# Editing an antibody Fv against RlpA

The target is the bacterial endolytic peptidoglycan transglycosylase RlpA.

Target sequence: MVAISRNIQLLLFAFILAGCSTIQSGAGGDRIGFTESGQASYYSDRHQNNKTASGDIYQHNQKTAAHKTLPFGSNVKVTNTNNGKSVIVKINDRGPFVKGRIIDLSKSAFSSIGNISTGVINVNIEVVR

Starting Fv, numbered sequentially along each chain: VH: EVQLVQSGAEVKKPGESLKISCKGSGYTFTGEYVGWVRQMPGKGLEWMGIIYLDDSDTRYSPSFQGQVTISADKSITTAYLQWSSLKASDTAMYYCARYGWEHGELSLYWGQGTLVTVSS VL: DIVMTQTPLSSPVTLGQPASISCRSSQSPLQSQGYGGFSWLQQRPGQPPRLLIYKIFFRFSGVPDRFSGSGAGTDFTLKISRVEAEDVGVYYCMQMMQYPTTFGGGTKVEIK

Predicted complex (target, then binder):
């Protein structure tokens, strides 16, 4: 009778499935190609050196952003629809929490595609590799 | 300077109607929300509902749905809370709160409160 | 609805000593919205509430640095490092991520 060897095989499958699920679920690749349109703003000076939702330290000079739901570590191409300029940012924070706004950019990321004095710009975003 | 000024205290009888107001000043109010919060005597805070001033999109707590009406007049940056028929159990302090999100920061300011007393 | 449970209900504190207030949410606001949806309010006697802390950690403009927030998952803490007479009042946790907005039951801080 081989009943003992079947139980051992079931335990091995359980470990393999758990390991595979963990590896697959952690990647930002599930969202590659995701697009969204809306408004972007930027972080105020008060956020310099403060912790973000991911545990990173916010720095104006880093190309980072906040999004309500995209996984931390996602690379996002942000395109200003008025001038066509783009920047790639890494999601490391959550927000913005207001109607019509889809992304808050680090100050350097915003200024590379728009004018700080406008406060808000219209953007398309796309998750990229 | 952001200010939210509420209408004055009210003394009413059961069955009467009432509309109280919350007027904002000191900022451009484009893209802002105004919420209403009840505080019964000696009790905590209860969220009643919220209105987006730009389009009057309004959401109510399930506990207050159908019990009050929240409205706004964007042209004078004013939100309203209204009862068609007051009950003694409506006796409470009512606060308005303005909130918005700008430059990664929550902006949340509160009115001074309107005391509503409903008694025979 | 997200239920917010505060402890203790009352916190009598000797002037100059620390105070600590806990709040537990029935669902994690961090998983759906990050920490932009969790805030602490202060209500001094006879006054409206005011914002102290938002996004779990961030002091609102004008809030003294003796106030600090911390938390992860469903567990959040407000600390006052050295209680002053002006800190007397009721403190509420609040979530603004999911309708309806909900508050904790409040914690009364008093000088003993």
């Amino acid at each position: 009778m081989v009943a003992i060897s079947r139980n051992i095989q079931l335990l091995l499958f359980a470990f393999i499935l758990a390991g595979c699920s963990t590896i697959q679920s952690g990647a930002g690749g599930d969202r590659i190609g995701f697009t969204e349109s809306g408004q972007a703003s930027y972080y105020s000076d008060r956020h310099q050196n403060n912790k973000t939702a991911s545990g990173d330290i916010y720095q104006h000079n880093q190309k980072t952003a906040a999004h309500k739901t995209l996984p931390f570590g996602s690379n996002v191409k942000v395109t200003n629809t008025n001038n066509g300029k783009s920047v790639i940012v890494k999601i490391n924070d959550r927000g913005p929490f207001v109607k019509g706004r889809i992304i808050d950019l680090s100050k350097s990321a915003f200024s590379s595609i728009g004018n700080i004095s406008t406060g808000v710009i219209n953007v398309n975003i796309e998750v990229v590799r | 300077e952001v200010q939210l000024v509420q209408s004055g205290a009210e003394v009413k009888k059961p069955g009467e109607s009432l509309k109280i107001s919350c007027k904002g000043s000191g900022y451009t109010f484009t893209g802002e929300y105004v919420g209403w919060v009840r505080q019964m005597p000696g009790k905590g805070l209860e969220w009643m509902g919220i209105i987006y001033l730009d389009d009057s999109d309004t959401r109510y707590s399930p506990s207050f749905q159908g019990q009050v009406t929240i409205s706004a007049d964007k042209s004078i940056t004013t939100a309203y809370l209204q009862w068609s028929s007051l009950k003694a159990s409506d006796t409470a302090m009512y606060y308005c709160a303005r909130y918005g999100w700008e430059h990664g920061e929550l902006s949340l300011y509160w009115g001074q409160g309107t005391l509503v007393t409903v008694s025979s | 609805d997200i239920v917010m449970t505060q402890t203790p209900l009352s916190s009598p504190v000797t002037l100059g000593q620390p105070a600590s207030i806990s709040c537990r949410s029935s669902q994690s606001p961090l998983q759906s919205q990050g920490y932009g949806g969790f805030s602490w309010l202060q209500q001094r006697p006879g006054q409206p509430p005011r914002l102290l802390i938002y996004k779990i950690f961030f002091r609102f403009s004008g809030v003294p640095d003796r106030f600090s927030g911390s938390g992860a998952g469903t567990d959040f803490t407000l600390k006052i490092s050295r209680v002053e007479a002006e800190d007397v009042g009721v403190y509420y946790c609040m979530q603004m991520m999911q309708y309806p907005t909900t508050f904790g039951g409040g914690t009364k801080v008093e000088i003993k």

All structures and outcomes here are computed predictions, not laboratory measurements.

## 1. H:G104Q

The H:G104Q substitution is predicted to greatly enhance affinity for the target. (H: and L: mark the binder's heavy and light chains; target residues have no prefix.) In CDR-H3, the glycine offers only a backbone hydrogen bond to H47. Glutamine keeps that bond, lies against Y43, H47 and D104, and hydrogen-bonds to D104. As the pose shifts, L:K55 gains a hydrogen bond to H47 and H:E105 loses some packing. The new side chain probably fills a partly polar space that glycine leaves empty. This mutant becomes the parent sequence, on which further edits build.

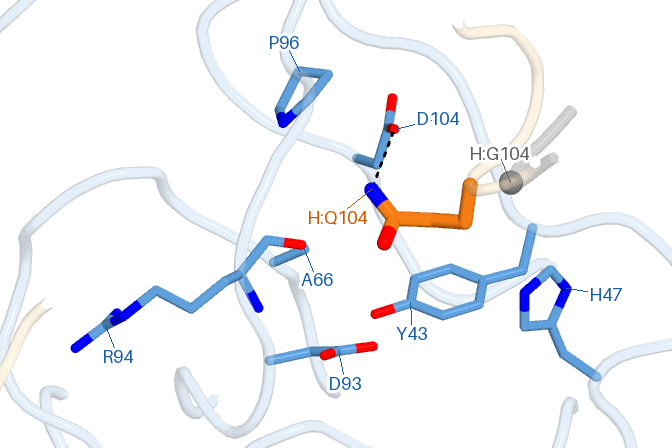
H:G104Q near Y43, H47 and D104, with the old binder overlaid on the new pose, the old side chain gray, the new one orange and target residues blue. Each close-up shows one of several predicted models, with close polar atoms joined by dashes; some don't hold up in repeat predictions, and the text doesn't count them.

## 2. L:Y35F

With L:Y35F, the binder is expected to bind more tightly than the parent sequence. The CDR-L1 tyrosine only grazes A53, and phenylalanine, which lacks its hydroxyl, makes no consistent contact in this model. The pose shifts, and L:Y54 loses a hydrogen bond to R46. The contacts do not explain the gain. The edit is carried forward.

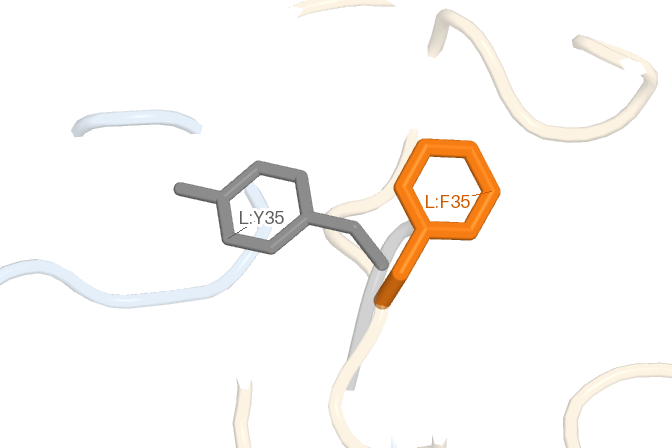
L:Y35F, with the old binder overlaid on the new pose and no target residue near enough to draw.

## 3. L:G37L + L:F57W

For L:G37L + L:F57W, predicted binding improves over the parent sequence. Neither original residue touches the target consistently. Now the CDR-L1 leucine rests against F97, and the CDR-L2 tryptophan against K51. H:Q104 trades its hydrogen bond to D104 for one to the R94 backbone, and H:E105 gains a salt bridge with R46. The larger side chains plausibly bury more nonpolar surface, though their contributions cannot be separated. Both edits join the parent sequence.

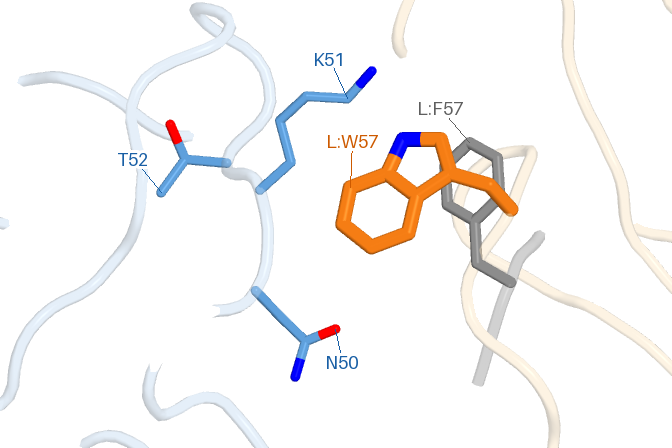
L:F57W beside target residues N50, K51 and T52.

## 4. H:D55E

The modeled complex suggests that H:D55E loosens binding relative to the parent sequence. The CDR-H2 aspartate forms a salt bridge with K99, and so does glutamate, while L:F35 gains contact with R94. No lost contact accounts for the decline, but the extra methylene may force a less favorable geometry. Aspartate stays.

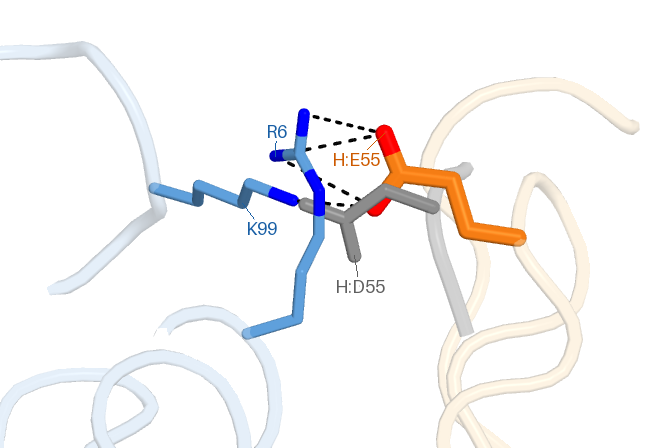
H:D55E with target residues R6 and K99.

## 5. H:D55N

The H:D55N substitution is predicted to reduce affinity for the target. Asparagine has roughly the size of aspartate but no charge, and the K99 salt bridge gives way to a glancing contact. At H47, a hydrogen bond from L:K55 disappears and one from the H:H103 backbone appears. Together with mutant 4, this suggests that the position needs both a negative charge and a short side chain. The edit is dropped.

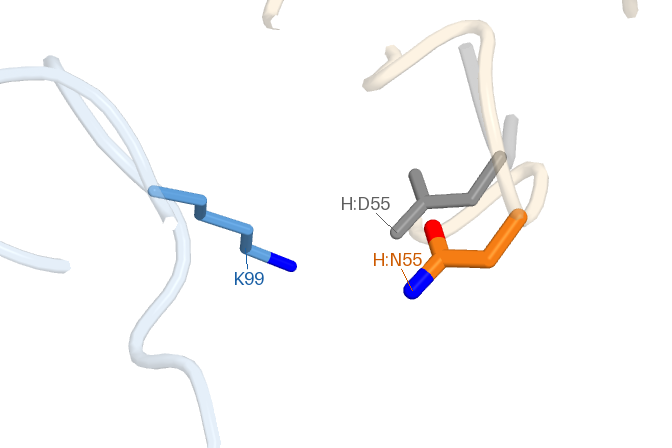
H:D55N next to target residue K99.

## 6. H:E102W + L:S32Y

With H:E102W + L:S32Y, the binder is expected to bind about as tightly as the parent sequence. In CDR-H3, tryptophan replaces a salt bridge to R101 with packing against R101 and V120, and the H:W101 backbone gains a hydrogen bond to R101. In CDR-L1, tyrosine reaches T69, whereas serine has no lasting contact. The additions may simply offset the lost salt bridge. Neither edit is kept.

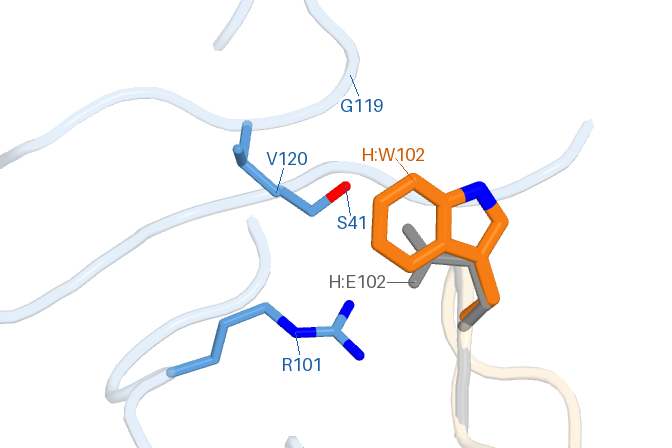
H:E102W among target residues S41, R101, G119 and V120.

## 7. H:Q104S + L:F35Y

For H:Q104S + L:F35Y, computed binding deteriorates sharply versus the parent sequence. Serine still touches Y43 and H47 and keeps the backbone bond to H47, but it reaches neither D104 nor the R94 backbone. The restored tyrosine loses the A53 contact that L:F35 makes in the current parent sequence, and H:H103 loses its hydrogen bond to S41. Both edits alter positions that improved earlier, so both may contribute. Both are discarded.

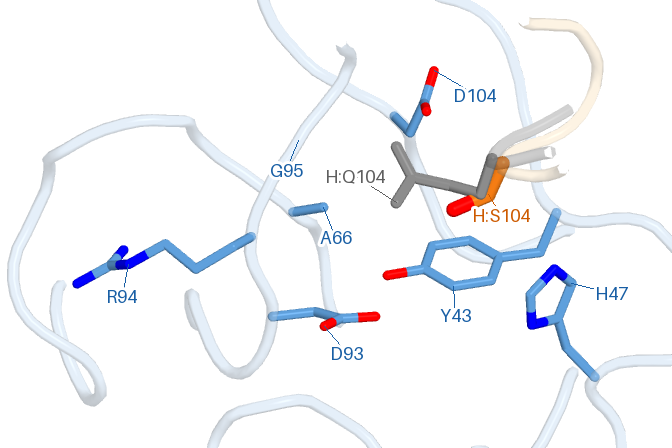
H:Q104S with target residues including Y43, H47, R94 and D104.

## 8. H:Y33L + H:Q104V

The modeling suggests that H:Y33L + H:Q104V greatly loosens binding. In the parent sequence, H:Y33 of CDR-H1 lies against V98 and hydrogen-bonds to the K99 backbone, while H:Q104 reaches Y43, H47, R94 and D104. This mutant cannot be placed reliably on the target, so its contacts are unknown. Neither leucine nor valine can form side-chain hydrogen bonds, which is a possible cause, but neither edit can be singled out. The parent sequence stands.

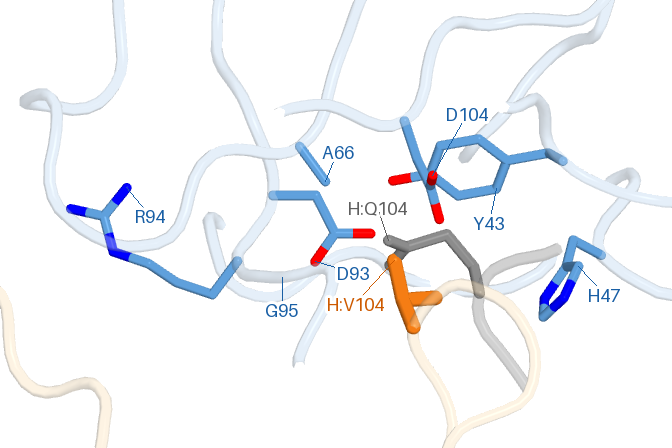
H:Q104V with target residues including Y43, H47, R94 and D104.

## 9. L:Y99F

The L:Y99F substitution is predicted to be roughly neutral for affinity. Neither ring at this CDR-L3 position engages the target consistently, so the hydroxyl appears dispensable. In the shifted pose, H:Q104 hydrogen-bonds to D104 instead of the R94 backbone. The edit is not adopted.

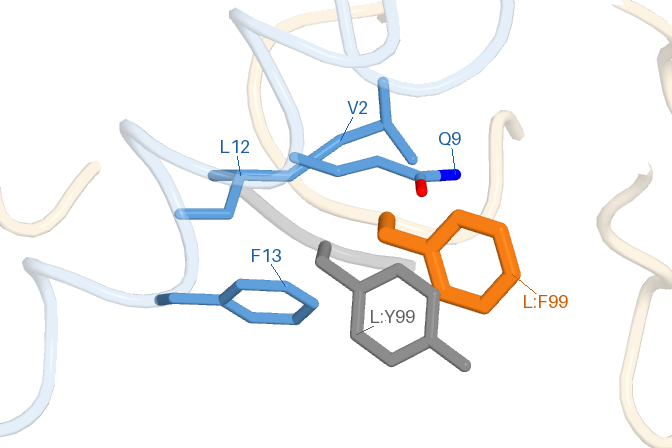
L:Y99F with target residues V2, Q9, L12 and F13.

## 10. H:E102Y

With H:E102Y, the binder is expected to bind about as tightly as the parent sequence. The R101 salt bridge is lost, and tyrosine merely brushes S41, R101, G119 and V120. The H:W101 backbone again gains a hydrogen bond to R101, and L:F35 meets R94. As in mutant 6, the salt bridge seems replaceable, but an aromatic ring brings no clear benefit. Glutamate remains.

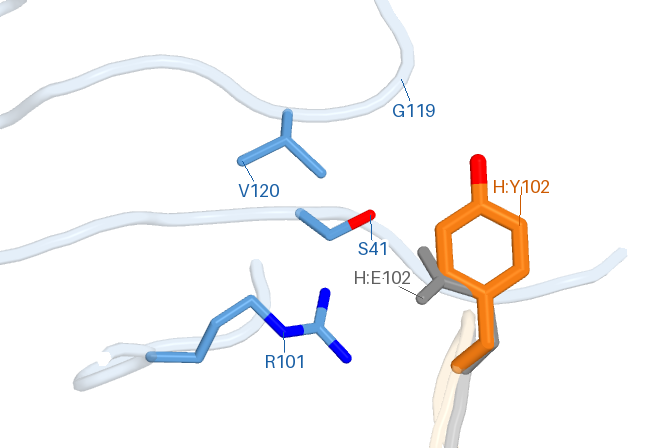
H:E102Y among target residues S41, R101, G119 and V120.

## 11. H:H103G + H:Q104S

For H:H103G + H:Q104S, predicted binding deteriorates versus the parent sequence. The CDR-H3 histidine hydrogen-bonds to S41 and the Y42 backbone, sits against Y42 and S44, and pairs backbone to backbone with S44. The mutant adopts a different pose: the glycine backbone bonds to D104, while serine leaves Y43 and H47 to bond with D93 and R94. Two smaller side chains may let the loop settle elsewhere, with new bonds that do not repay the losses. Neither edit is retained.

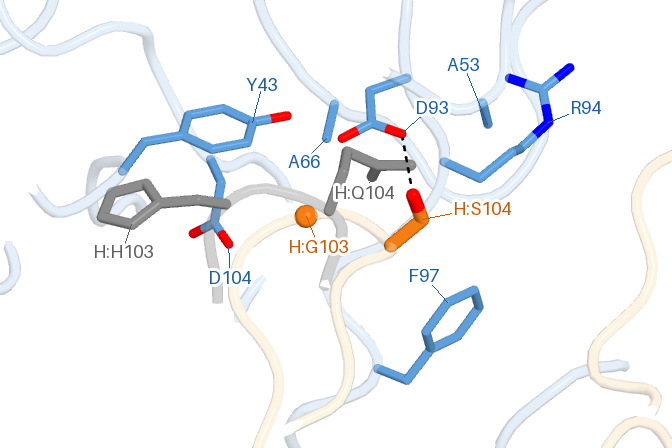
H:H103G + H:Q104S near D93, R94 and D104, with the old binder overlaid on the new pose.

## 12. H:Q104R

The modeled complex suggests that H:Q104R greatly loosens binding relative to the parent sequence. Arginine preserves glutamine's contacts and adds salt bridges with D93 and D104. Nearby, H:W101 loses contact with P96 and H:H103 gains contact with G119. These changes do not readily explain so large a decline. Perhaps fitting and burying a long, charged side chain costs more than the salt bridges return. Glutamine stays.

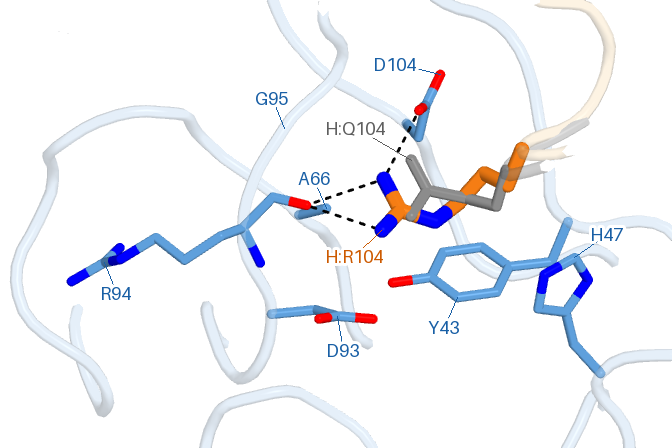
H:Q104R with target residues including Y43, H47, D93 and D104.

## 13. H:E105Y + L:Y99I

The H:E105Y + L:Y99I pair is predicted to reduce affinity severely. The CDR-H3 glutamate forms a salt bridge with R46, hydrogen-bonds to S44 and rests against S44 and H47. Tyrosine engages only R46, through packing and a hydrogen bond. Isoleucine gives L:99 a new contact with F13, but L:K55 loses its bond to H47 and L:F58 parts from R46 and N50. Losing the charge beside R46 is a plausible cause, although neither edit is tested alone. Both are dropped.

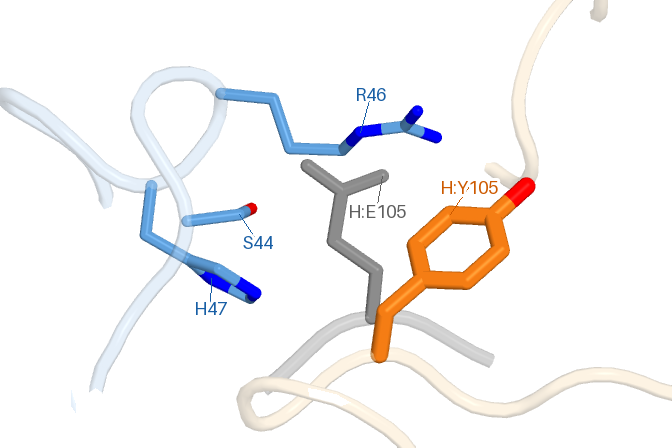
H:E105Y beside target residues S44, R46 and H47.

## 14. L:F58I

With L:F58I, the binder is expected to bind less tightly than the parent sequence. The CDR-L2 phenylalanine spans R46, H47 and N50, whereas isoleucine only skims H47. Among other rearrangements, L:K55 trades its H47 hydrogen bond for a salt bridge with D93, and L:F35 leaves A53. A broad, flat ring probably covers this surface better than a smaller, branched side chain. Phenylalanine is retained.

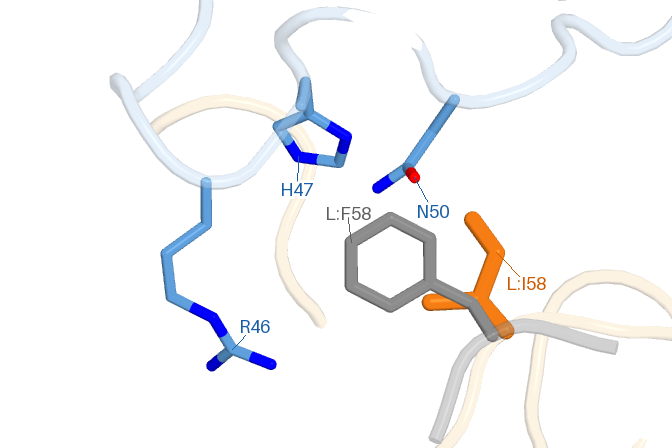
L:F58I beside target residues R46, H47 and N50.

## The resulting design

The best design is mutant 3, which carries H:G104Q + L:Y35F + L:G37L + L:F57W. Its predicted binding is far better than that of the starting Fv, and its interface is modeled with confidence.

Final sequence: VH: EVQLVQSGAEVKKPGESLKISCKGSGYTFTGEYVGWVRQMPGKGLEWMGIIYLDDSDTRYSPSFQGQVTISADKSITTAYLQWSSLKASDTAMYYCARYGWEHQELSLYWGQGTLVTVSS VL: DIVMTQTPLSSPVTLGQPASISCRSSQSPLQSQGFGLFSWLQQRPGQPPRLLIYKIWFRFSGVPDRFSGSGAGTDFTLKISRVEAEDVGVYYCMQMMQYPTTFGGGTKVEIK

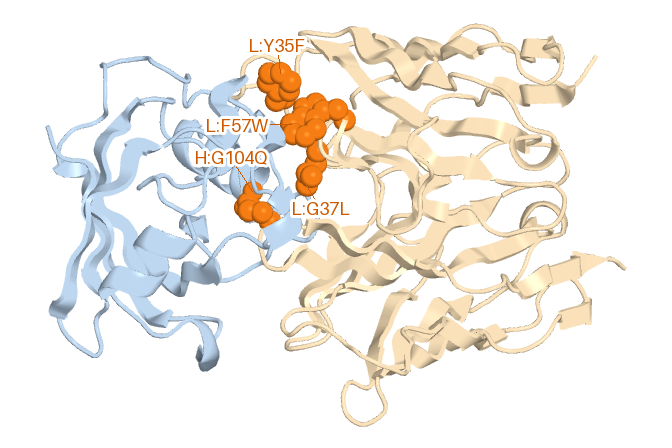
The whole final complex, with the target pale blue, the binder pale orange and side chains that differ from the start as orange spheres.

## What RlpA wants from a binder

The predictions favor an interface centered on CDR-H3. The clearest preference is for glutamine at H:104, neutral and polar, with enough reach to touch Y43, H47 and D104 and to hydrogen-bond there. Around it, H:W101 covers P96 to V98, H:H103 engages S41, Y42 and S44, and the acidic H:E105 pairs with R46. These three roles rest on modeled contacts and, for the latter two, on paired edits only.

At K99, the models favor a short acid at H:55, alongside contacts from H:Y33, H:Y52 and H:D57. On the light chain, they favor an aromatic ring at L:58, phenylalanine over tyrosine at L:35, and L:L37 together with L:W57, against F97 and K51. H:102 and L:99 tolerate the aromatic replacements tried, without clear gain.

The predictions argue against glycine or arginine at H:104, lengthening or neutralizing H:D55, and replacing the L:F58 ring with isoleucine. They also disfavor every tested pair that shortens H:Q104 or replaces H:E105. Extra contacts, even salt bridges, do not by themselves mean tighter predicted binding.